Editing a minibinder against a Pseudomonas DUF6124 family protein

Target, a DUF6124 family protein from Pseudomonas: MIKIVPDPPASTSTLAVTLEKPFGTVDSNGLPMFTVRAGIPADDALAHATLLIECAEATAWDVVDNLHLNDKSLVLGLIQQLESAQALIAAVMDQPSPR

Starting minibinder: DSDFDRLRRFLRRIAREIPSPLFRHYIRLVLRRVDRLDARAAREGYSDATVRRIASHLRRKAAYVYRLILRPYERAQQ

Backbone model:
Amino acid sequence: MIKIVPDPPASTSTLAVTLEKPFGTVDSNGLPMFTVRAGIPADDALAHATLLIECAEATAWDVVDNLHLNDKSLVLGLIQQLESAQALIAAVMDQPSPR
Amino acid sequence: DSDFDRLRRFLRRIAREIPSPLFRHYIRLVLRRVDRLDARAAREGYSDATVRRIASHLRRKAAYVYRLILRPYERAQQ
Repeated sequence: MIKIVPDPPASTSTLAVTLEKPFGTVDSNGLPMFTVRAGIPADDALAHATLLIECAEATAWDVVDNLHLNDKSLVLGLIQQLESAQALIAAVMDQPSPR
Repeated sequence: DSDFDRLRRFLRRIAREIPSPLFRHYIRLVLRRVDRLDARAAREGYSDATVRRIASHLRRKAAYVYRLILRPYERAQQ
């Protein structure tokens, strides 16, 4: 079984896996109910984050199509924020885009 | 078949290939948007070139998400 011998890692900053990160609504003891478990490969975690952002954007488009003028521009601003976050994640995850 | 019909077939196919409820939810939302765009295109008389541009953009976005989500399944099936 052969993985291609990789080019030497040039990166000096490697987030190989996640750290544990509790989040979300606190329970009655004041502790967050959820956590990102430690040890998720970073690219898997970022791929999932991308999917969440794409879902939010698609939801926002659904909402935009049914909104009146003033609310529409607010949600379009939200869509721009989501697109920017997605682009930053993609820039970190993807091989360099030629331009 | 229209460019939106071809896009719908592509979206339904990739949704079946990945057993991820969240990804399938994402695709369902995209399909709802395609339906609204298709209706608007018919109502407002969009050119074939405009329809193709829109469908290609949505296909490209969905394909990117699909490839990212596919990576863990490819790894798990070594």

All structures and binding effects here are computed, not measured, and may be mistaken.

Mutant 1. R32N+Y64R is predicted to bind about as well as the starting design, which remains the reference, the best design so far. Binder Arg32 forms a salt bridge with target Asp62, whereas the shorter, neutral Asn32 finds no lasting partner. At binder position 64, a hydrogen bond to target Asp94 becomes a salt bridge. The loss and gain may cancel, or neither may matter much.

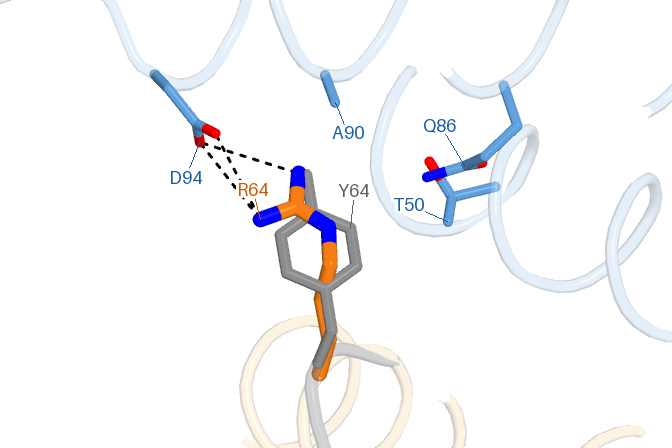
Y64R beside target Thr50, Gln86, Ala90 and Asp94, with the old side chain gray, the new one orange and target residues blue. Each close-up shows one of several predicted models, with close polar atoms joined by dashes; the text goes by what most predictions agree on, which may be fewer bonds.

Mutant 2. The model says R32K+R36Q greatly weakens the interface. Binder Lys32 keeps the salt bridge to target Asp62. Binder Arg36, however, pairs with target Asp62 and Asp65 and hydrogen-bonds to the Trp61 backbone, while Gln36 only grazes the two aspartates. Giving up contact with this acidic patch without compensation is a plausible cause, though the edits cannot be separated.

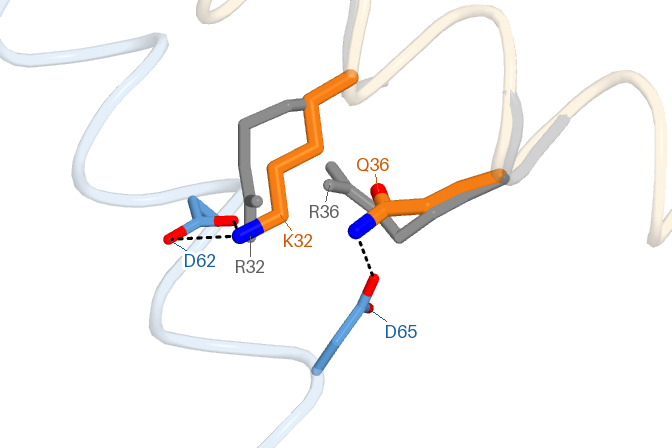
R32K+R36Q near target Asp62 and Asp65, with the old binder laid onto the new pose.

Mutant 3. Set against the reference, L29V underperforms in predicted binding. Leu29, on the binder's second helix, rests against target Ala58 and Thr59. Valine is also hydrophobic but is one carbon shorter and reaches only Ala58, suggesting that reach matters here.

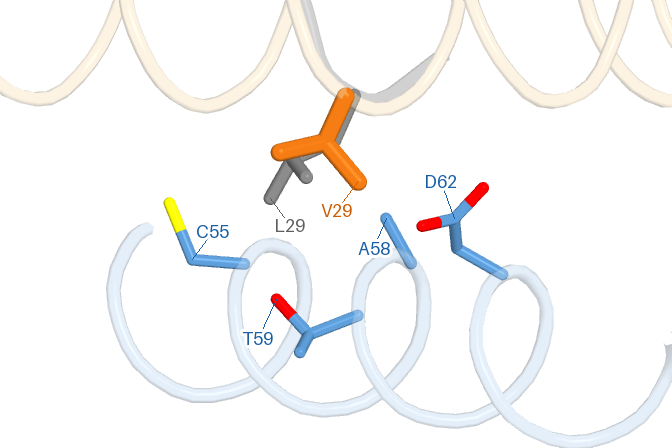
L29V with target Cys55, Ala58, Thr59 and Asp62.

Mutant 4. R40K behaves in the model as a binder equivalent to the reference, and is not kept. Neither arginine nor lysine at this second-helix position holds a contact with the target, and the charge is unchanged, so there is probably little to disturb.

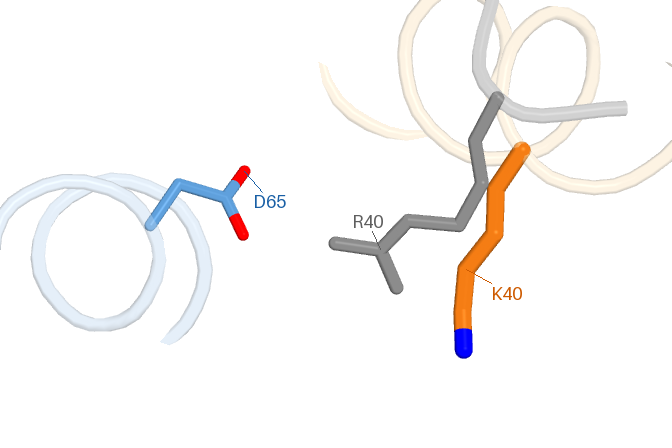
R40K shown with target Asp65.

Mutant 5. L22F+Y64F is predicted to weaken the interface severely. In the reference, binder Leu22 nestles against target Leu51, Leu52 and Cys55, and binder Tyr64 hydrogen-bonds to target Asp94. The mutant cannot be placed reliably on the target, so its contacts are unknown. A rigid ring at 22 might crowd the hydrophobic patch, and Phe64 lacks the hydrogen-bonding hydroxyl; either could contribute.

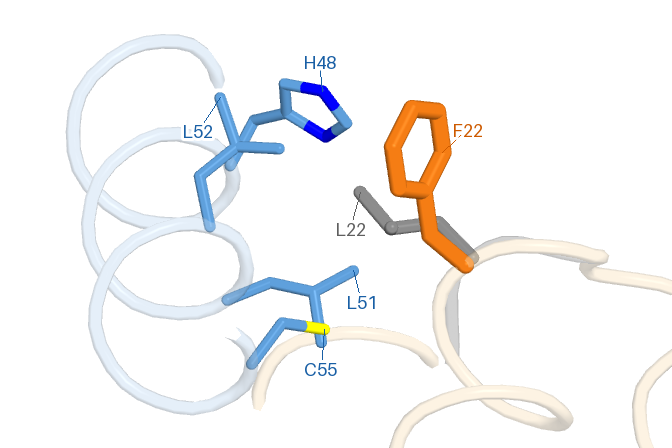
L22F among target His48, Leu51, Leu52 and Cys55.

Mutant 6. L29I+R32S falls far below the reference in computed binding. Binder Ile29, branched near the backbone like valine, keeps target Ala58 but loses Thr59, and binder Ser32 gives up the salt bridge to target Asp62. The first change echoes mutant 3, and the second may add to the cost.

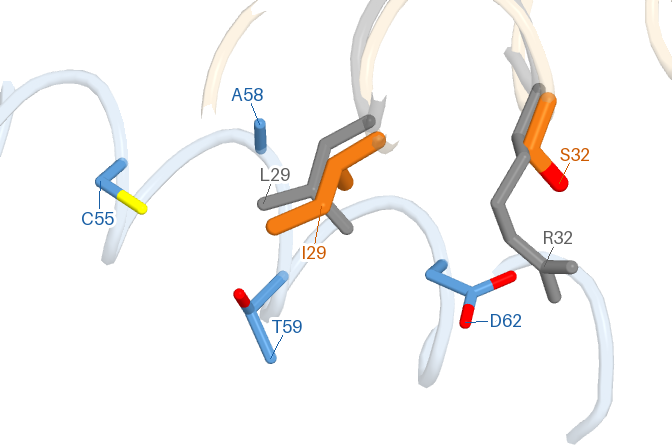
L29I+R32S facing target Cys55, Ala58, Thr59 and Asp62.

Mutant 7. R75H is expected to bind much like the reference, which stays unchanged. Arg75, near the end of the binder's third helix, forms salt bridges with target Asp43 and Asp44; histidine holds neither. Binder Pro72 also leaves Asp44, while binder Arg71 settles against Asp43, perhaps offsetting some of the loss.

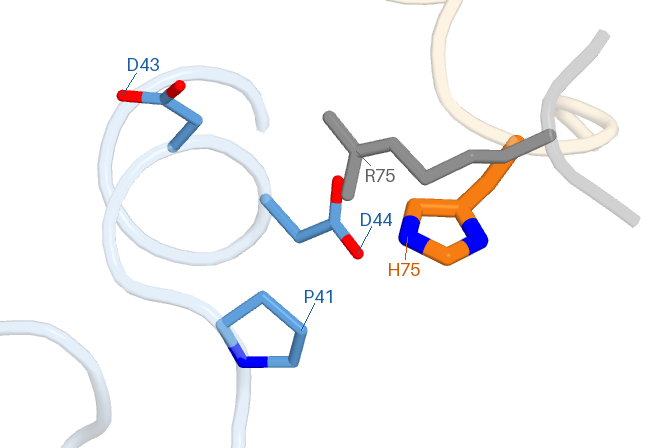
R75H near target Pro41, Asp43 and Asp44.

Mutant 8. According to the model, P72Y weakens the interface. Both proline and tyrosine at this third-helix position lie against target Asp44, so the contacts do not explain the drop. The large ring may simply fit less comfortably.

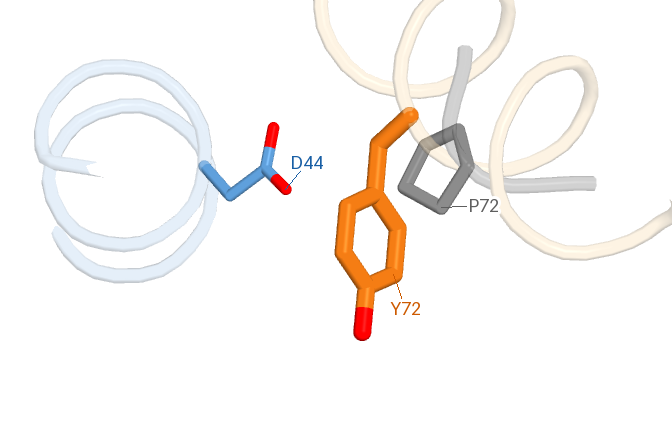
P72Y beside target Asp44.

Mutant 9. Compared with the reference, F23I comes out behind in predicted binding. Binder Phe23, on the second helix, touches target Leu51, and so does isoleucine. With the partner unchanged, the cause is uncertain, though a broad ring may cover the leucine better than a smaller, branched side chain.

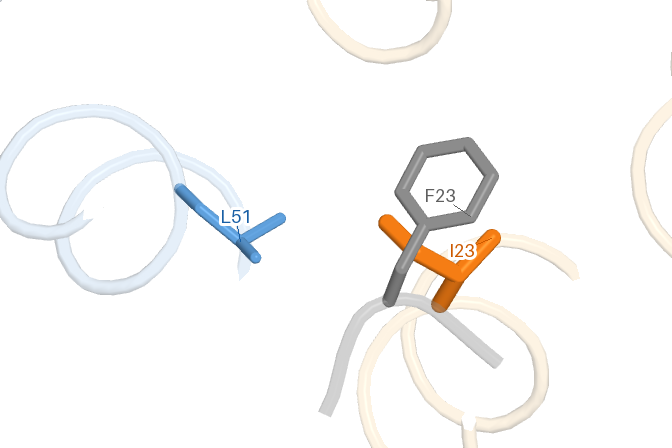
F23I beside target Leu51.

Mutant 10. Y26E is modelled as a compromised binder. Tyr26, on the binder's second helix, spans target Leu51, Glu54 and Cys55. Glutamate keeps the latter two but loses Leu51 and brings its negative charge close to Glu54. Lost hydrophobic cover and charge repulsion probably both count against it.

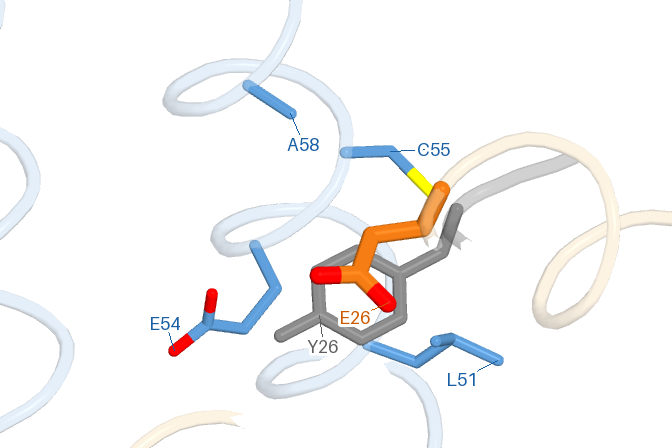
Y26E with target Leu51, Glu54, Cys55 and Ala58.

Mutant 11. The model has R36H+K61N weakening the interface sharply. In the reference, binder Arg36 pairs with target Asp62 and Asp65, and Lys61, on the binder's third helix, pairs with target Glu54 and Glu57. No dependable bound arrangement emerges for the mutant. Removing positive charge opposite two acidic patches at once may be too much, but neither edit can be blamed alone.

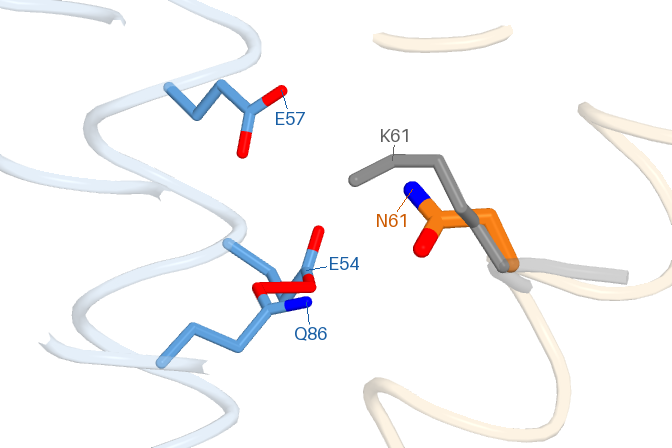
K61N near target Glu54, Glu57 and Gln86, with the mutant laid onto the reference's pose.

Mutant 12. F23N+R71S trails the reference by a wide margin in predicted binding. Binder Asn23 still meets target Leu51, but offers a polar amide to a hydrophobic surface. Binder Ser71 loses arginine's glancing contact with target Asp43. Elsewhere, binder Leu22 leaves target Leu52 and binder Leu29 gains target Asp62. Poorer hydrophobic packing would fit mutant 9, although R71S may contribute.

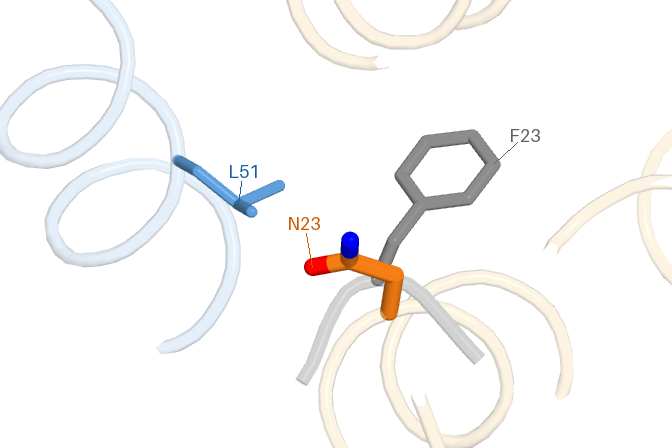
F23N beside target Leu51.

Mutant 13. R75Y is predicted to be a binder on a par with the reference, and is not adopted. Binder Tyr75 loses the salt bridges to target Asp43 and Asp44 and makes no stable contact instead. Together with mutant 7, this suggests that the starting design can spare those bridges.

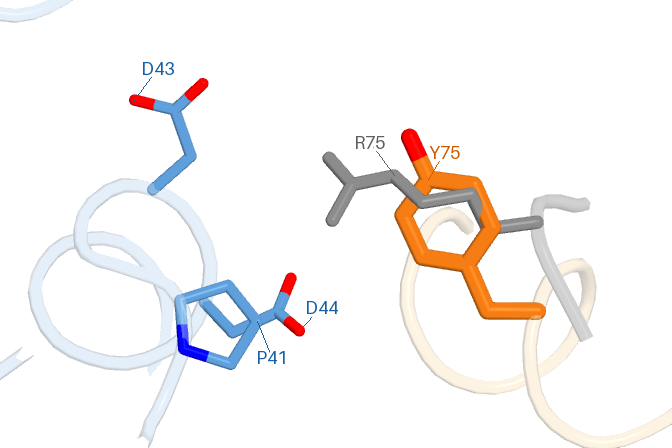
R75Y near target Pro41, Asp43 and Asp44.

Mutant 14. In the model, F23V+Y64I weakens the interface. Binder Val23 stays on target Leu51, but binder Tyr26 loses that contact. Binder Ile64 exchanges the hydrogen bond to target Asp94 for contact with Pro98, and binder Lys61 gains a salt bridge to target Glu83. The new contacts apparently fail to repay the missing hydrogen bond, the thinner cover on Leu51, or both.

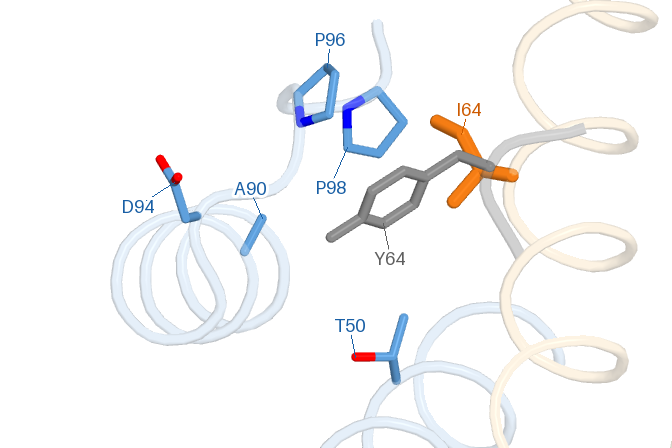
Y64I with target Thr50, Ala90, Asp94, Pro96 and Pro98.

Mutant 15. V65K+R71K greatly underperforms the reference in computed binding. Val65, on the binder's third helix, sits against target Leu51 and Glu54. Lysine forms a salt bridge with Glu54 and touches target Thr50, but abandons Leu51. Binder Leu68 loses Thr50, binder His25 gains target Cys55, and binder Lys71 has no steady partner. The new salt bridge may cost more in hydrophobic packing than it returns, though V65K is not tested alone.

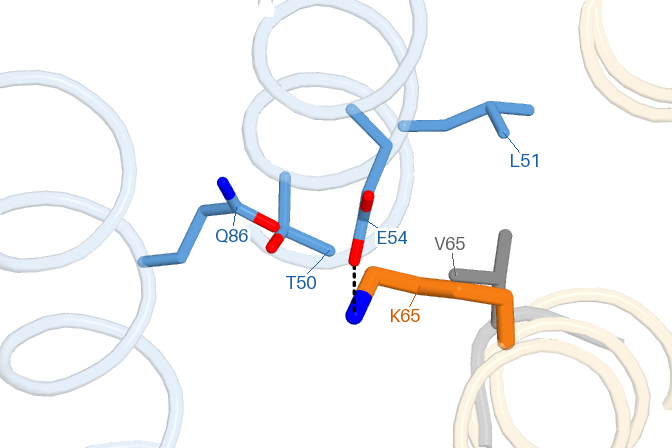
V65K among target Thr50, Leu51, Glu54 and Gln86.

Mutant 16. I69Q is predicted to be an improved binder and becomes the reference. Ile69, on the binder's third helix, lies against target Leu51, which glutamine only brushes. Binder Arg71 gains contact with target Asp43, while binder Pro72 loses target Asp44. These contacts do not readily explain the gain; a flexible, polar side chain may let this end of the helix sit more favorably.

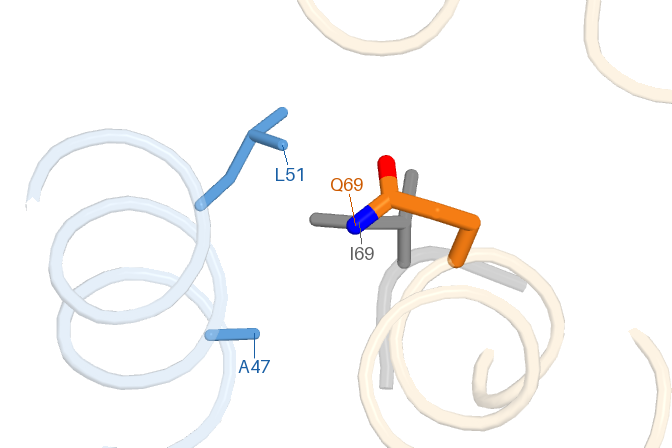
I69Q beside target Ala47 and Leu51.

Mutant 17. The model says Y64R+Q69F greatly weakens the new reference's interface, so Gln69 stays. Binder Tyr64 touches target Ala90 and hydrogen-bonds to Asp94, whereas Arg64 turns to target Glu54. Binder Phe69 presses on target Leu51, while binder Phe23 and Tyr26 both lose it, Tyr26 gaining target Ala58. The new ring may displace the second helix from Leu51. Y64R is tolerated in mutant 1, but has a different partner here and could share the blame.

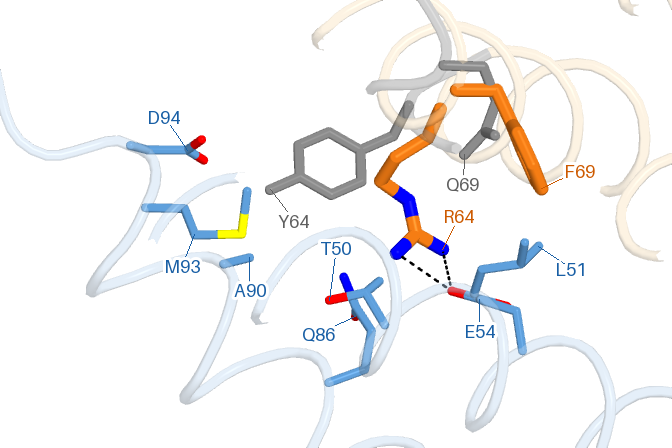
Y64R+Q69F with target residues including Leu51, Glu54, Ala90 and Asp94.

Mutant 18. R36H+P72V outperforms the reference in predicted binding, and both edits are carried forward with I69Q. Binder His36 touches target Asp65 without arginine's salt bridges to Asp62 and Asp65. Its neighbors appear to compensate: binder Arg33 now pairs with Asp65, and binder Arg32 lies against Asp62. Binder Val72 reaches target Asp44, which proline no longer holds, and also restores a backbone NH that may steady the helix. Binder Tyr26 gains target Ala58, while binder Leu22 loses target Cys55 and binder Arg71 loses a salt bridge to target Asp43. Either edit could drive the gain. Since R36H is acceptable here, mutant 11 probably suffers from K61N or from that particular pairing.

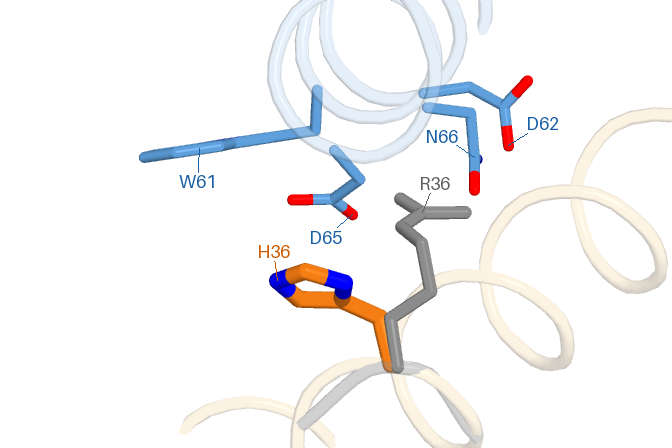
R36H near target Trp61, Asp62, Asp65 and Asn66.

Mutant 19. R75Y, made on the updated reference, is modelled as a poorer binder and is dropped. Binder Tyr75 again forfeits the salt bridges to target Asp43 and Asp44. This time binder Val72 also leaves Asp44, and binder Gln69 loses a hydrogen bond it makes in this reference to the backbone of target Ala47. The contrast with mutant 13 suggests that Arg75 now helps hold neighboring contacts in place.

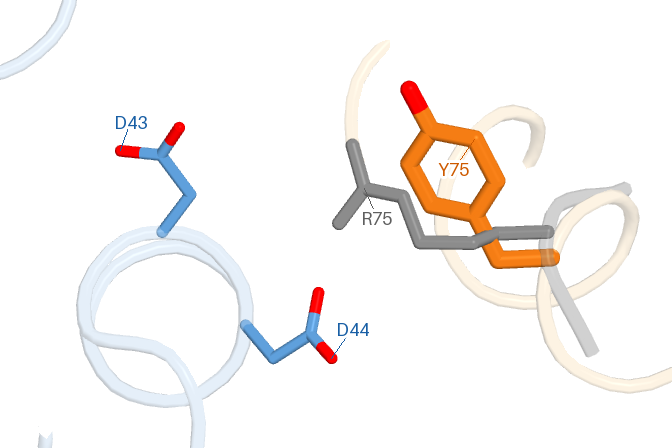
R75Y beside target Asp43 and Asp44.

The best design overall is mutant 18, which carries R36H+I69Q+P72V and is predicted to bind far better than the start, with a confidently modelled interface.

Final sequence: DSDFDRLRRFLRRIAREIPSPLFRHYIRLVLRRVDHLDARAAREGYSDATVRRIASHLRRKAAYVYRLQLRVYERAQQ

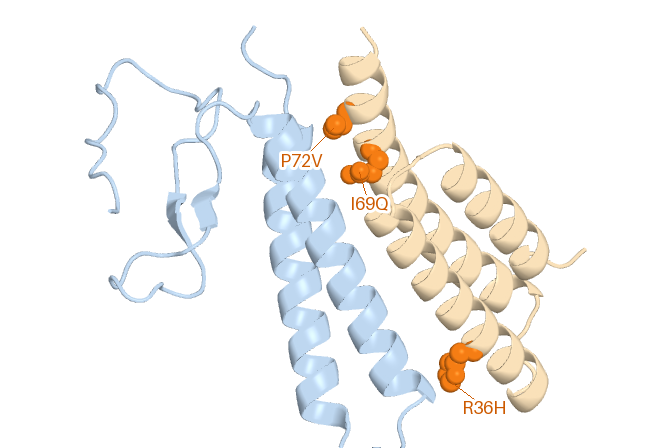
The whole final complex, with the target pale blue, the binder pale orange and the side chains of R36H+I69Q+P72V as orange spheres.

The predictions favor a binder that covers the target's hydrophobic patch around Leu51 with closely fitted side chains from two helices. Binder Leu22, Phe23, Tyr26 and Val65 supply that cover, with aromatic rings preferred at 23 and 26. Binder Leu29 reaches target Ala58 and Thr59, and binder Leu68, never edited, meets target Ala47, Thr50 and Met93.

Around this center, the favored design answers the target's acids with positive charges and hydrogen bonds. Binder Arg32 and Arg33 pair with target Asp62 and Asp65, binder Lys61 with target Glu54 and Glu57, binder Arg75 with target Asp43 and Asp44, and binder Tyr64 with target Asp94. Polar glutamine at binder position 69 is the only edit predicted to help by itself; histidine at 36 and compact valine at 72 are favored as a pair.

On the binder, the predictions argue against smaller side chains at 23, branching near the backbone at 29, an acid at 26 and tyrosine at 72. Less certainly, because they come with other edits, they disfavor phenylalanine at 22 or 69, lysine at 65 and loss of the charge at 61. They also favor rechecking a seemingly dispensable contact, such as those of binder Arg75, once its neighbors change.